Q: The target is a bacterial DUF159 family protein.

Target sequence: MCGGAYFQYGDEFMRMYFPNPKAMLPVLKKDGSIELLPWGRRQKQPGFLPVTGWAKIESIYGGVWERYFPKPVKIPVLAFMEKDFEGQSHWYDLQKGQYIQGLVAKEGNERRVYVVTLEPEPEDAQIHSRWPRVVQNGERQINY

Starting binder: MKELLEEYRRMVRKMSDKEIANLAIEVYLRMRKRQRAGEKFEEEDYILLYALMEDVDFDELEKQGRKRGMTDEDMKEFWNIYGKAIRFVFKNQ

Folding the sequences together gives this model.
């Protein structure tokens, strides 16, 4: 599953890893600005939102997320990291106009962003059993 | 479908938070009317609702929904129909 992200926020370039409970992911807003949100929830963190970093697309189809007021969002990263079956990390660059599909969930004042995952394409299935969904959204001005 | 979604996204980018919330509620009400009549949703409404909800302000949505007299049950129904829109777009994207 996507375990890392490399992205620009303002003038800074950040590298985030899911095992870090303070990890944040960028969410593209309507006006082109970026909001940083907590990347999922860890078992020891307080809250009511799902304890994971990812939203499996099959669980979205099953309605699991509907109770959390889901909002599909774009996660503007330069690259994401996936570990292979041997545990080695690989970084994959995104092309201009590509975004990671995210899902923002809400419970009261708790807001967290989750990476939408799906079954990988055959060529990527050699690396891992789940892959982040990468979507095209045309050219957009991003106000870092 | 991709072309229509992008067209709706361009339109939504020009709308205020109030306009987005109001239109999302109007699309929901239209879809609800079809559902209660036993009719299938129009694909265009799925795509439009999805695009609106990508940029909606949740506080504004709640405010505008309540101004129209939407109850808690109406809001639950709204989120159920929106869930169907998410599933439709994700399956056809």
């Amino acid at each position: 599953m996507c375990g890392g992200a490399y992205f620009q926020y303002g003038d800074e370039f950040m590298r985030m890893y899911f095992p870090n409970p303070k990890a944040m992911l960028p969410v593209l807003k309507k006006d082109g600005s970026i909001e940083l949100l907590p990347w999922g929830r860890r078992q020891k963190q307080p809250g009511f939102l799902p304890v994971t970093g990812w939203a499996k697309i099959e669980s979205i189809y099953g309605g699991v997320w509907e109770r959390y007021f889901p909002k599909p969002v774009k996660i503007p990263v330069l690259a994401f990291m996936e570990k292979d079956f041997e545990g080695q990390s690989h970084w994959y660059d995104l092309q201009k106009g590509q975004y990671i599909q995210g899902l923002v969930a809400k419970e009261g004042n708790e807001r967290r962003v989750y990476v939408v995952t799906l079954e990988p394409e055959p060529e990527d299935a050699q690396i891992h059993s789940r892959w982040p969904r990468v979507v095209q959204n045309g050219e957009r001005q991003i106000n870092y | 479908m991709k072309e229509l979604l992008e067209e709706y996204r361009r339109m939504v980018r020009k709308m205020s938070d109030k306009e987005i919330a109001n239109l999302a509620i109007e699309v929901y009400l239209r879809m609800r009317k079809r559902q209660r009549a036993g009719e299938k949703f129009e694909e265009e409404d799925y795509i439009l609702l999805y695009a609106l909800m990508e940029d909606v302000d949740f506080d504004e949505l709640e405010k505008q929904g309540r101004k129209r007299g939407m109850t808690d049950e109406d809001m639950k129904e709204f989120w159920n129909i929106y869930g169907k829109a998410i599933r439709f777009v994700f399956k056809n994207q």

A: Every structure and binding outcome here is computed, not measured.

Q: What happens with F58M and R87E? The binder's Phe58 rests against target Lys71 and Lys106, while its Arg87 touches target Tyr61 and forms a salt bridge with Glu66.

A: The pair is predicted to destabilize the complex greatly, leaving no reliable pose. Losing the ring or placing an acid near Glu66 could each be responsible.

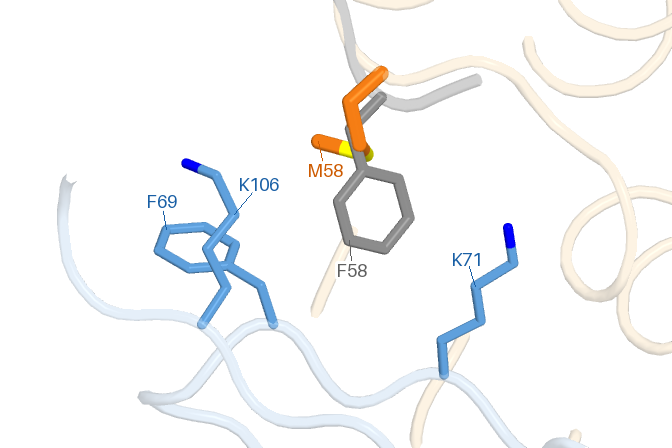
F58M overlaid on the earlier pose, with the old side chain gray, the new one orange, and target Phe69, Lys71 and Lys106 blue. Only one of the repeated predictions is pictured each time, with dashes for its possible hydrogen bonds; some don't hold up in repeat predictions, and the text doesn't count them.

Q: And R87K with F90E? Near Arg87 on helix 5, binder Phe90 nestles among target Ile57, Ile60, Pro72 and Gln101, with a backbone hydrogen bond to Arg133.

A: Severe destabilization is predicted, with no dependable binding geometry. A carboxylate probably suits that largely nonpolar patch poorly, though the lysine may contribute.

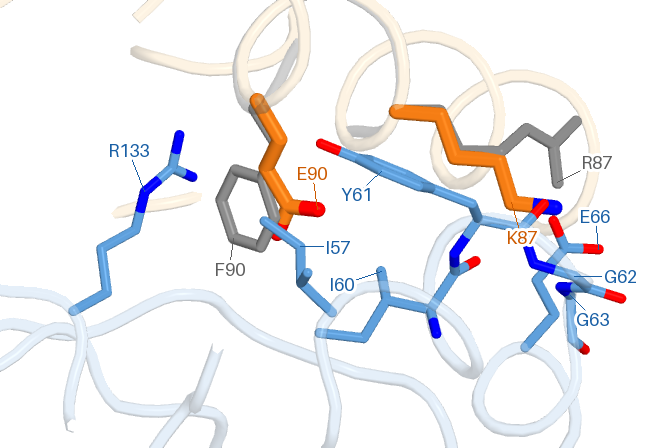
F90E and R87K overlaid on the earlier pose, near target Ile57, Ile60, Tyr61 and Glu66.

Q: What about M53R with F58V? Binder Met53, in helix 3, only grazes target Lys71, one of Phe58's partners.

A: This mutant is predicted to be far less stable in complex, and cannot be placed confidently. Either the added charge or the smaller side chain at 58 might be the cause.

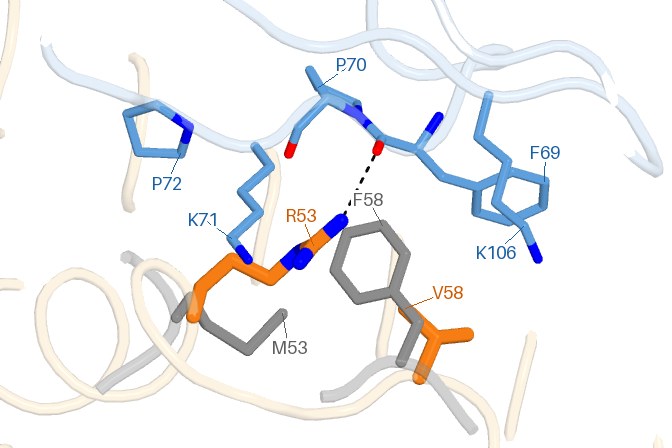
M53R and F58V beside target Phe69, Lys71 and Lys106.

Q: Does M53D alone, at that same light contact, matter?

A: It is predicted to destabilize the complex greatly, and no trustworthy pose emerges. The sparse contacts don't explain this; perhaps methionine supports the binder's fold in a way charged residues cannot.

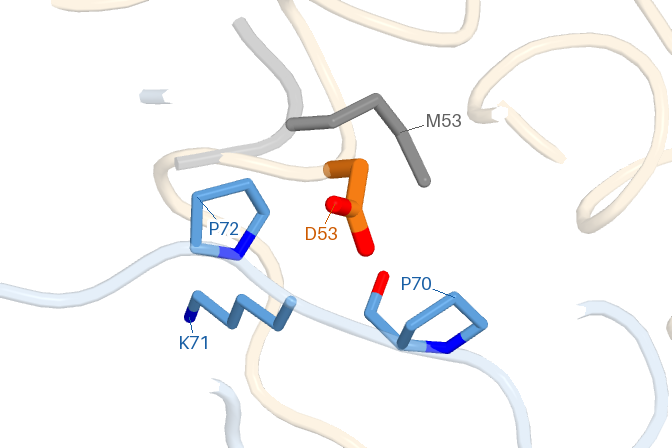
M53D near target Pro70, Lys71 and Pro72.

Q: How does Q93T fare? The binder's terminal Gln93 brushes target Gln101, Arg133 and Val135.

A: Predicted stability is essentially unchanged, so the starting design remains the incumbent, the best so far. Thr93 hydrogen-bonds to Arg133, but binder Arg9 loses its bond to target Asn137, so gains and losses may cancel.

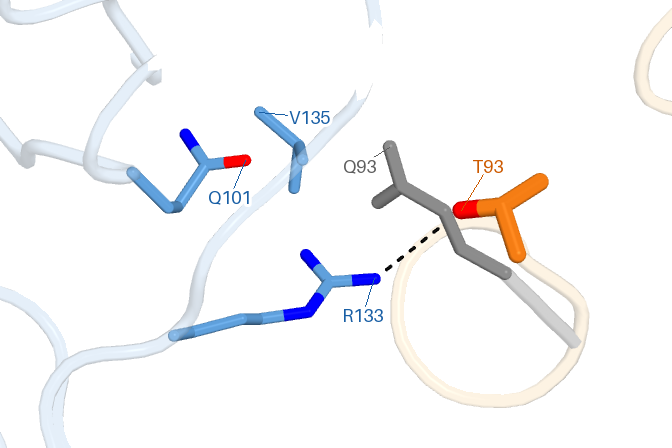
Q93T with target Gln101, Arg133 and Val135.

Q: What of D55E with I86K? Binder Asp55 leans on target Lys30, and binder Ile86 on target Pro70 and Pro72.

A: Together they are predicted to destabilize the complex severely, with no credible pose. Lysine plausibly fits badly against nonpolar proline rings, but its effect isn't isolated.

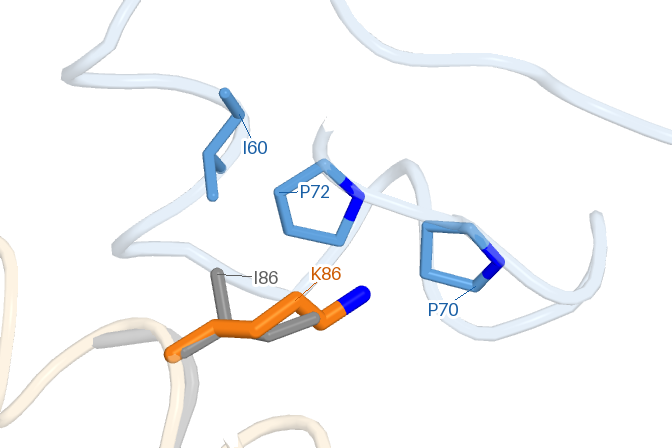
I86K overlaid on the earlier pose, near target Ile60, Pro70 and Pro72.

Q: And F58Y, at the helix 4 ring lying against target Lys71 and Lys106?

A: This substitution is predicted to stabilize the complex, and the mutant becomes the incumbent. Tyr58 keeps both lysine contacts and hydrogen-bonds to the backbone of target Phe69 and Pro70. The hydroxyl apparently adds polar anchoring without sacrificing packing.

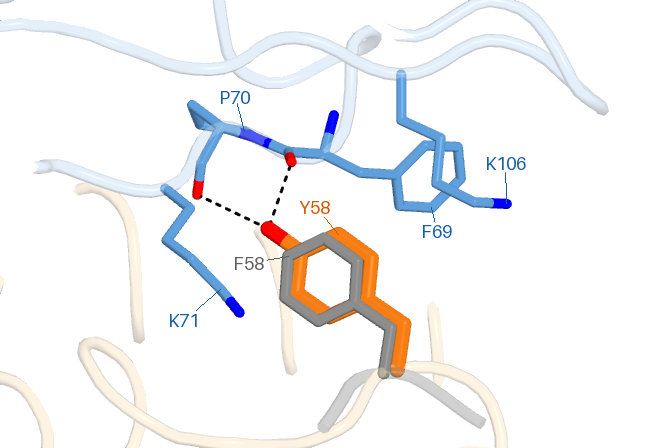
F58Y among target Phe69, Pro70, Lys71 and Lys106.

Q: On that background, what does R87L do to the arginine contacting target Tyr61 and Glu66?

A: It is predicted to destabilize the complex. Leu87 still touches Tyr61 but cannot form the salt bridge, which is the likely cost.

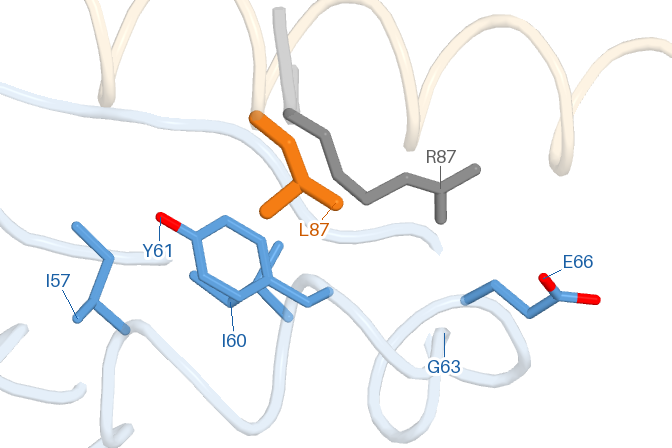
R87L near target Tyr61 and Glu66.

Q: What about F90L with Q93R, changing the ring beside target Ile57 and Ile60 and the terminus near target Arg133?

A: Computed stability stays about level, and the incumbent stands. The binder shifts: Leu90 meets target Glu66 and Tyr144, while Arg93 bonds to target Tyr61's backbone. Leucine therefore isn't shown to fill phenylalanine's original site.

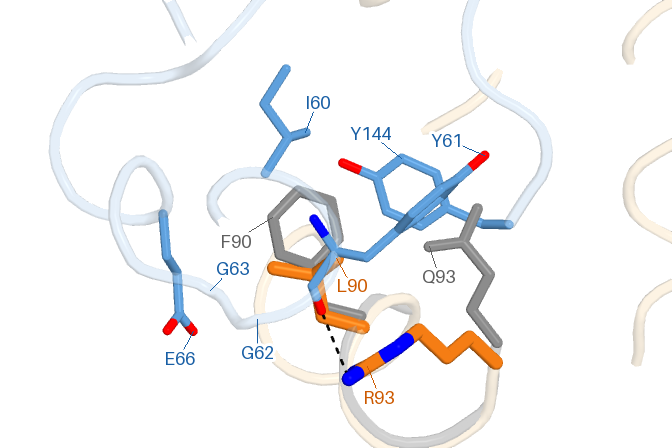
F90L and Q93R near target Tyr61, Glu66 and Tyr144, with the old binder overlaid on the new pose.

Q: And V56D? This binder loop valine makes a backbone hydrogen bond to target Lys71.

A: Destabilization is predicted. That bond survives and salt bridges appear elsewhere, but binder Tyr58 and Trp79 lose contacts with target Pro70, suggesting that aspartate disturbs the neighboring fit.

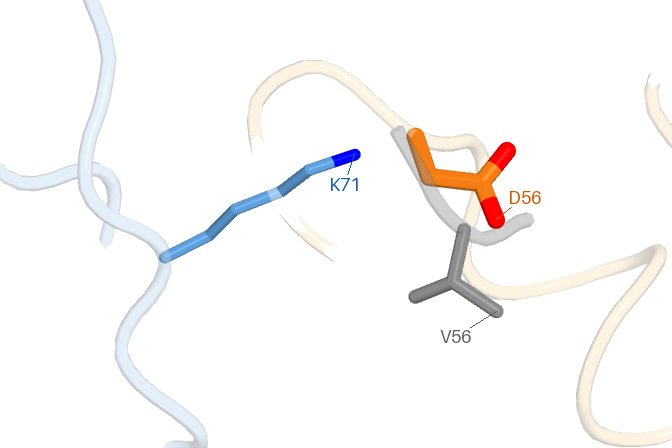
V56D beside target Lys71.

Q: How about Y50F with D55H? In helix 3, Tyr50 lies against target Pro72, and Asp55 against target Lys30.

A: The pair is predicted to destabilize the complex. Both contacts persist and His55 bonds to Lys30's backbone, yet binder Arg9 and Tyr58 lose hydrogen bonds to target Asn137 and Pro70, respectively. Those losses may outweigh the gain.

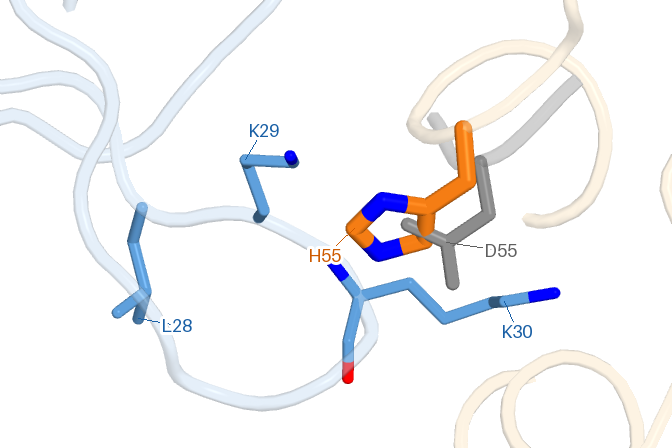
D55H with target Leu28, Lys29 and Lys30.

Q: What follows from M15Y? Binder Met15, in a loop, has a backbone hydrogen bond to target Lys30.

A: A less stable complex is predicted. Tyr15 loses the bond and hardly reaches Lys30, perhaps because the bulky ring repositions the loop.

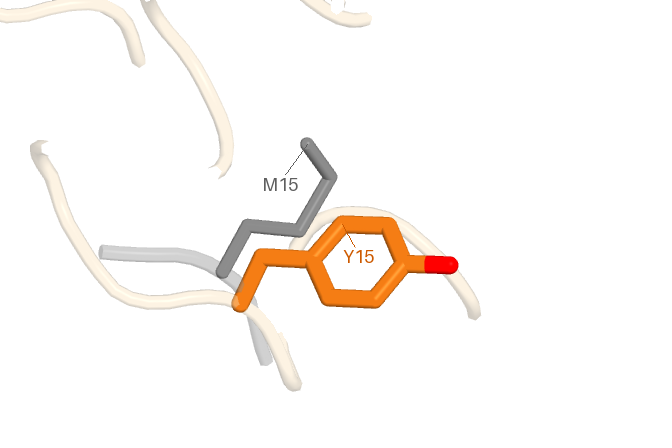
M15Y in close-up.

Q: And F90S alone, replacing the ring among target Ile57, Ile60 and Pro72?

A: It is predicted to destabilize the complex greatly, and no reliable pose remains. Serine is probably too small and polar to cover this patch.

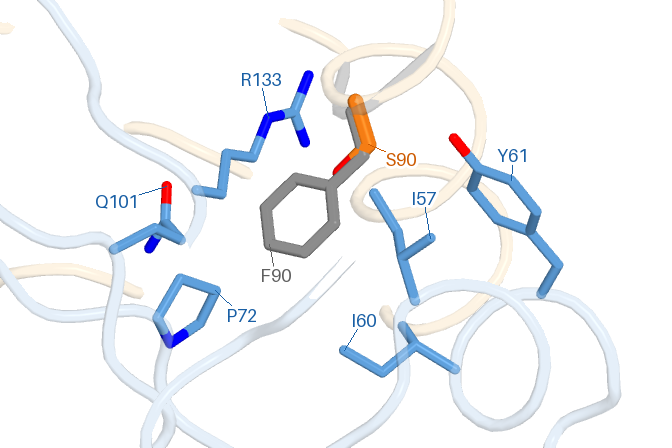
F90S overlaid on the earlier pose, near target Ile57, Ile60, Pro72 and Gln101.

Q: What about R9E with N80S? Arg9, in helix 1, bonds to target Asn137 and sits near target Lys74, while binder Asn80 skims target Glu66.

A: This mutant is predicted to stabilize the complex greatly, and both substitutions join F58Y in the incumbent. Glu9 keeps the Asn137 bond and forms a salt bridge with Lys74, and binder Glu6 gains contacts nearby. Ser80 remains peripheral. Turning repulsion into attraction is a plausible reason, although the two changes arrive together.

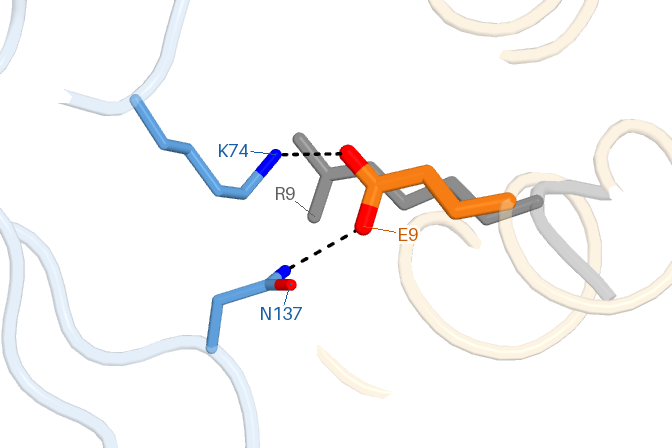
R9E beside target Lys74 and Asn137.

Q: How do E6F and D55I fare? Glu6 touches target Asn137 and bonds to Gly138's backbone, while Asp55 still meets target Lys30.

A: They are predicted to destabilize the complex. Phe6 lies against target Gln136 and Asn137, and Ile55 against Lys30. The missing Gly138 bond or the loss of negative charge could explain it.

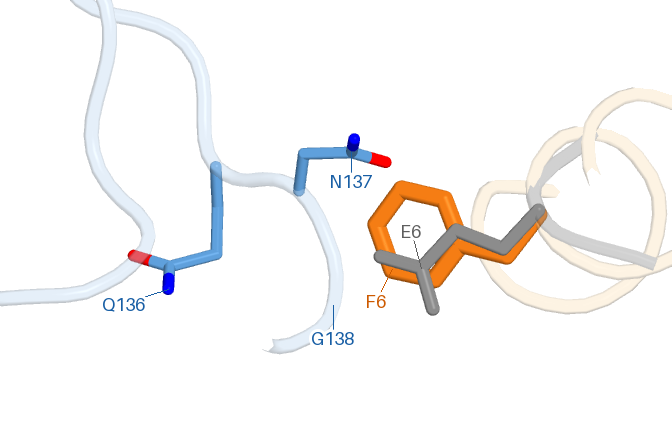
E6F with target Gln136, Asn137 and Gly138.

Q: And E9K, at the glutamate paired with target Lys74 and Asn137?

A: Predicted stability falls sharply. Lys9 puts a positive charge beside Lys74 and lacks the Asn137 bond, and binder Glu6 loses its contacts too. With Ser80 unchanged, this supports the idea that the charge at position 9 matters.

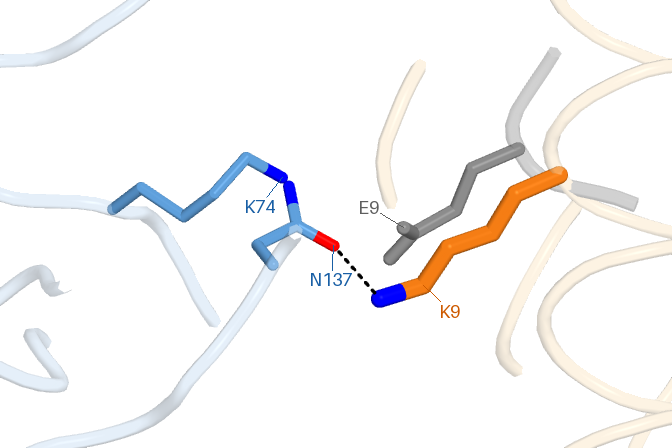
E9K beside target Lys74 and Asn137.

Q: What does V89M do? Val89, in helix 5, has no consistent target contact.

A: It is predicted to destabilize the complex. Met89 just grazes target Arg133, and binder Glu6 stops packing against target Asn137, but the contacts offer no clear explanation.

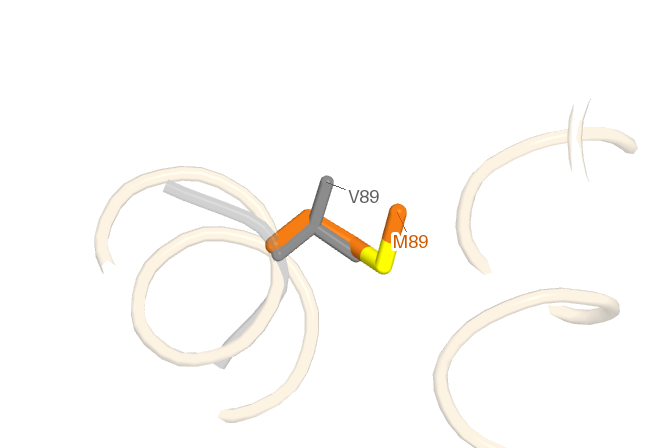
V89M in close-up.

Q: And Y82N? Tyr82, in the same helix, lightly touches target Pro70, Lys71 and Pro72.

A: Strong stabilization is predicted, making this mutant the incumbent. Asn82 hydrogen-bonds to Pro70's backbone. Binder Tyr50, Glu54 and Asp55 gain contacts with target Gln101, Pro72 and Lys30, respectively, although others disappear, including Tyr58's bond to Pro70. The smaller side chain may let the binder settle more closely.

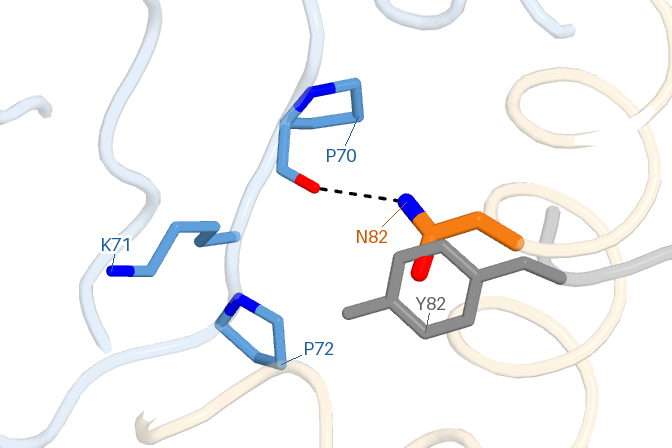
Y82N with target Pro70, Lys71 and Pro72.

Q: Which design is best overall?

A: The one carrying R9E, F58Y, N80S and Y82N, whose complex is confidently modelled and predicted to be far more stable than the starting one.

Final binder: MKELLEEYERMVRKMSDKEIANLAIEVYLRMRKRQRAGEKFEEEDYILLYALMEDVDYDELEKQGRKRGMTDEDMKEFWSINGKAIRFVFKNQ

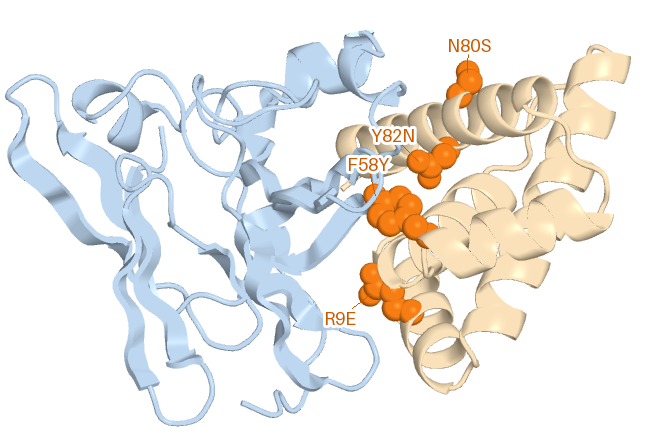
The final complex, with the target pale blue, the binder pale orange and the substituted side chains as orange spheres.

Q: What does this target want from a binder?

A: The predictions favor acidic residues facing target Lys74, supplied by binder Glu9 and Glu54. Along the target's Phe69 to Pro72 stretch, they favor tyrosine at binder position 58 and asparagine at 82 to bond with the backbone, alongside nonpolar packing from Trp79 and Ile86. Binder position 90 suits a large hydrophobic side chain over target Ile57 and Ile60, and position 87 suits arginine beside target Tyr61.

They disfavor a positive charge at binder position 9, a small polar residue at 90, aspartate at 53 or 56, and the bulkier replacements tried at 15 and 89. Keeping Glu6, Tyr50, Asp55 and Ile86 also looks prudent, though those positions change only in pairs, so their individual roles remain uncertain.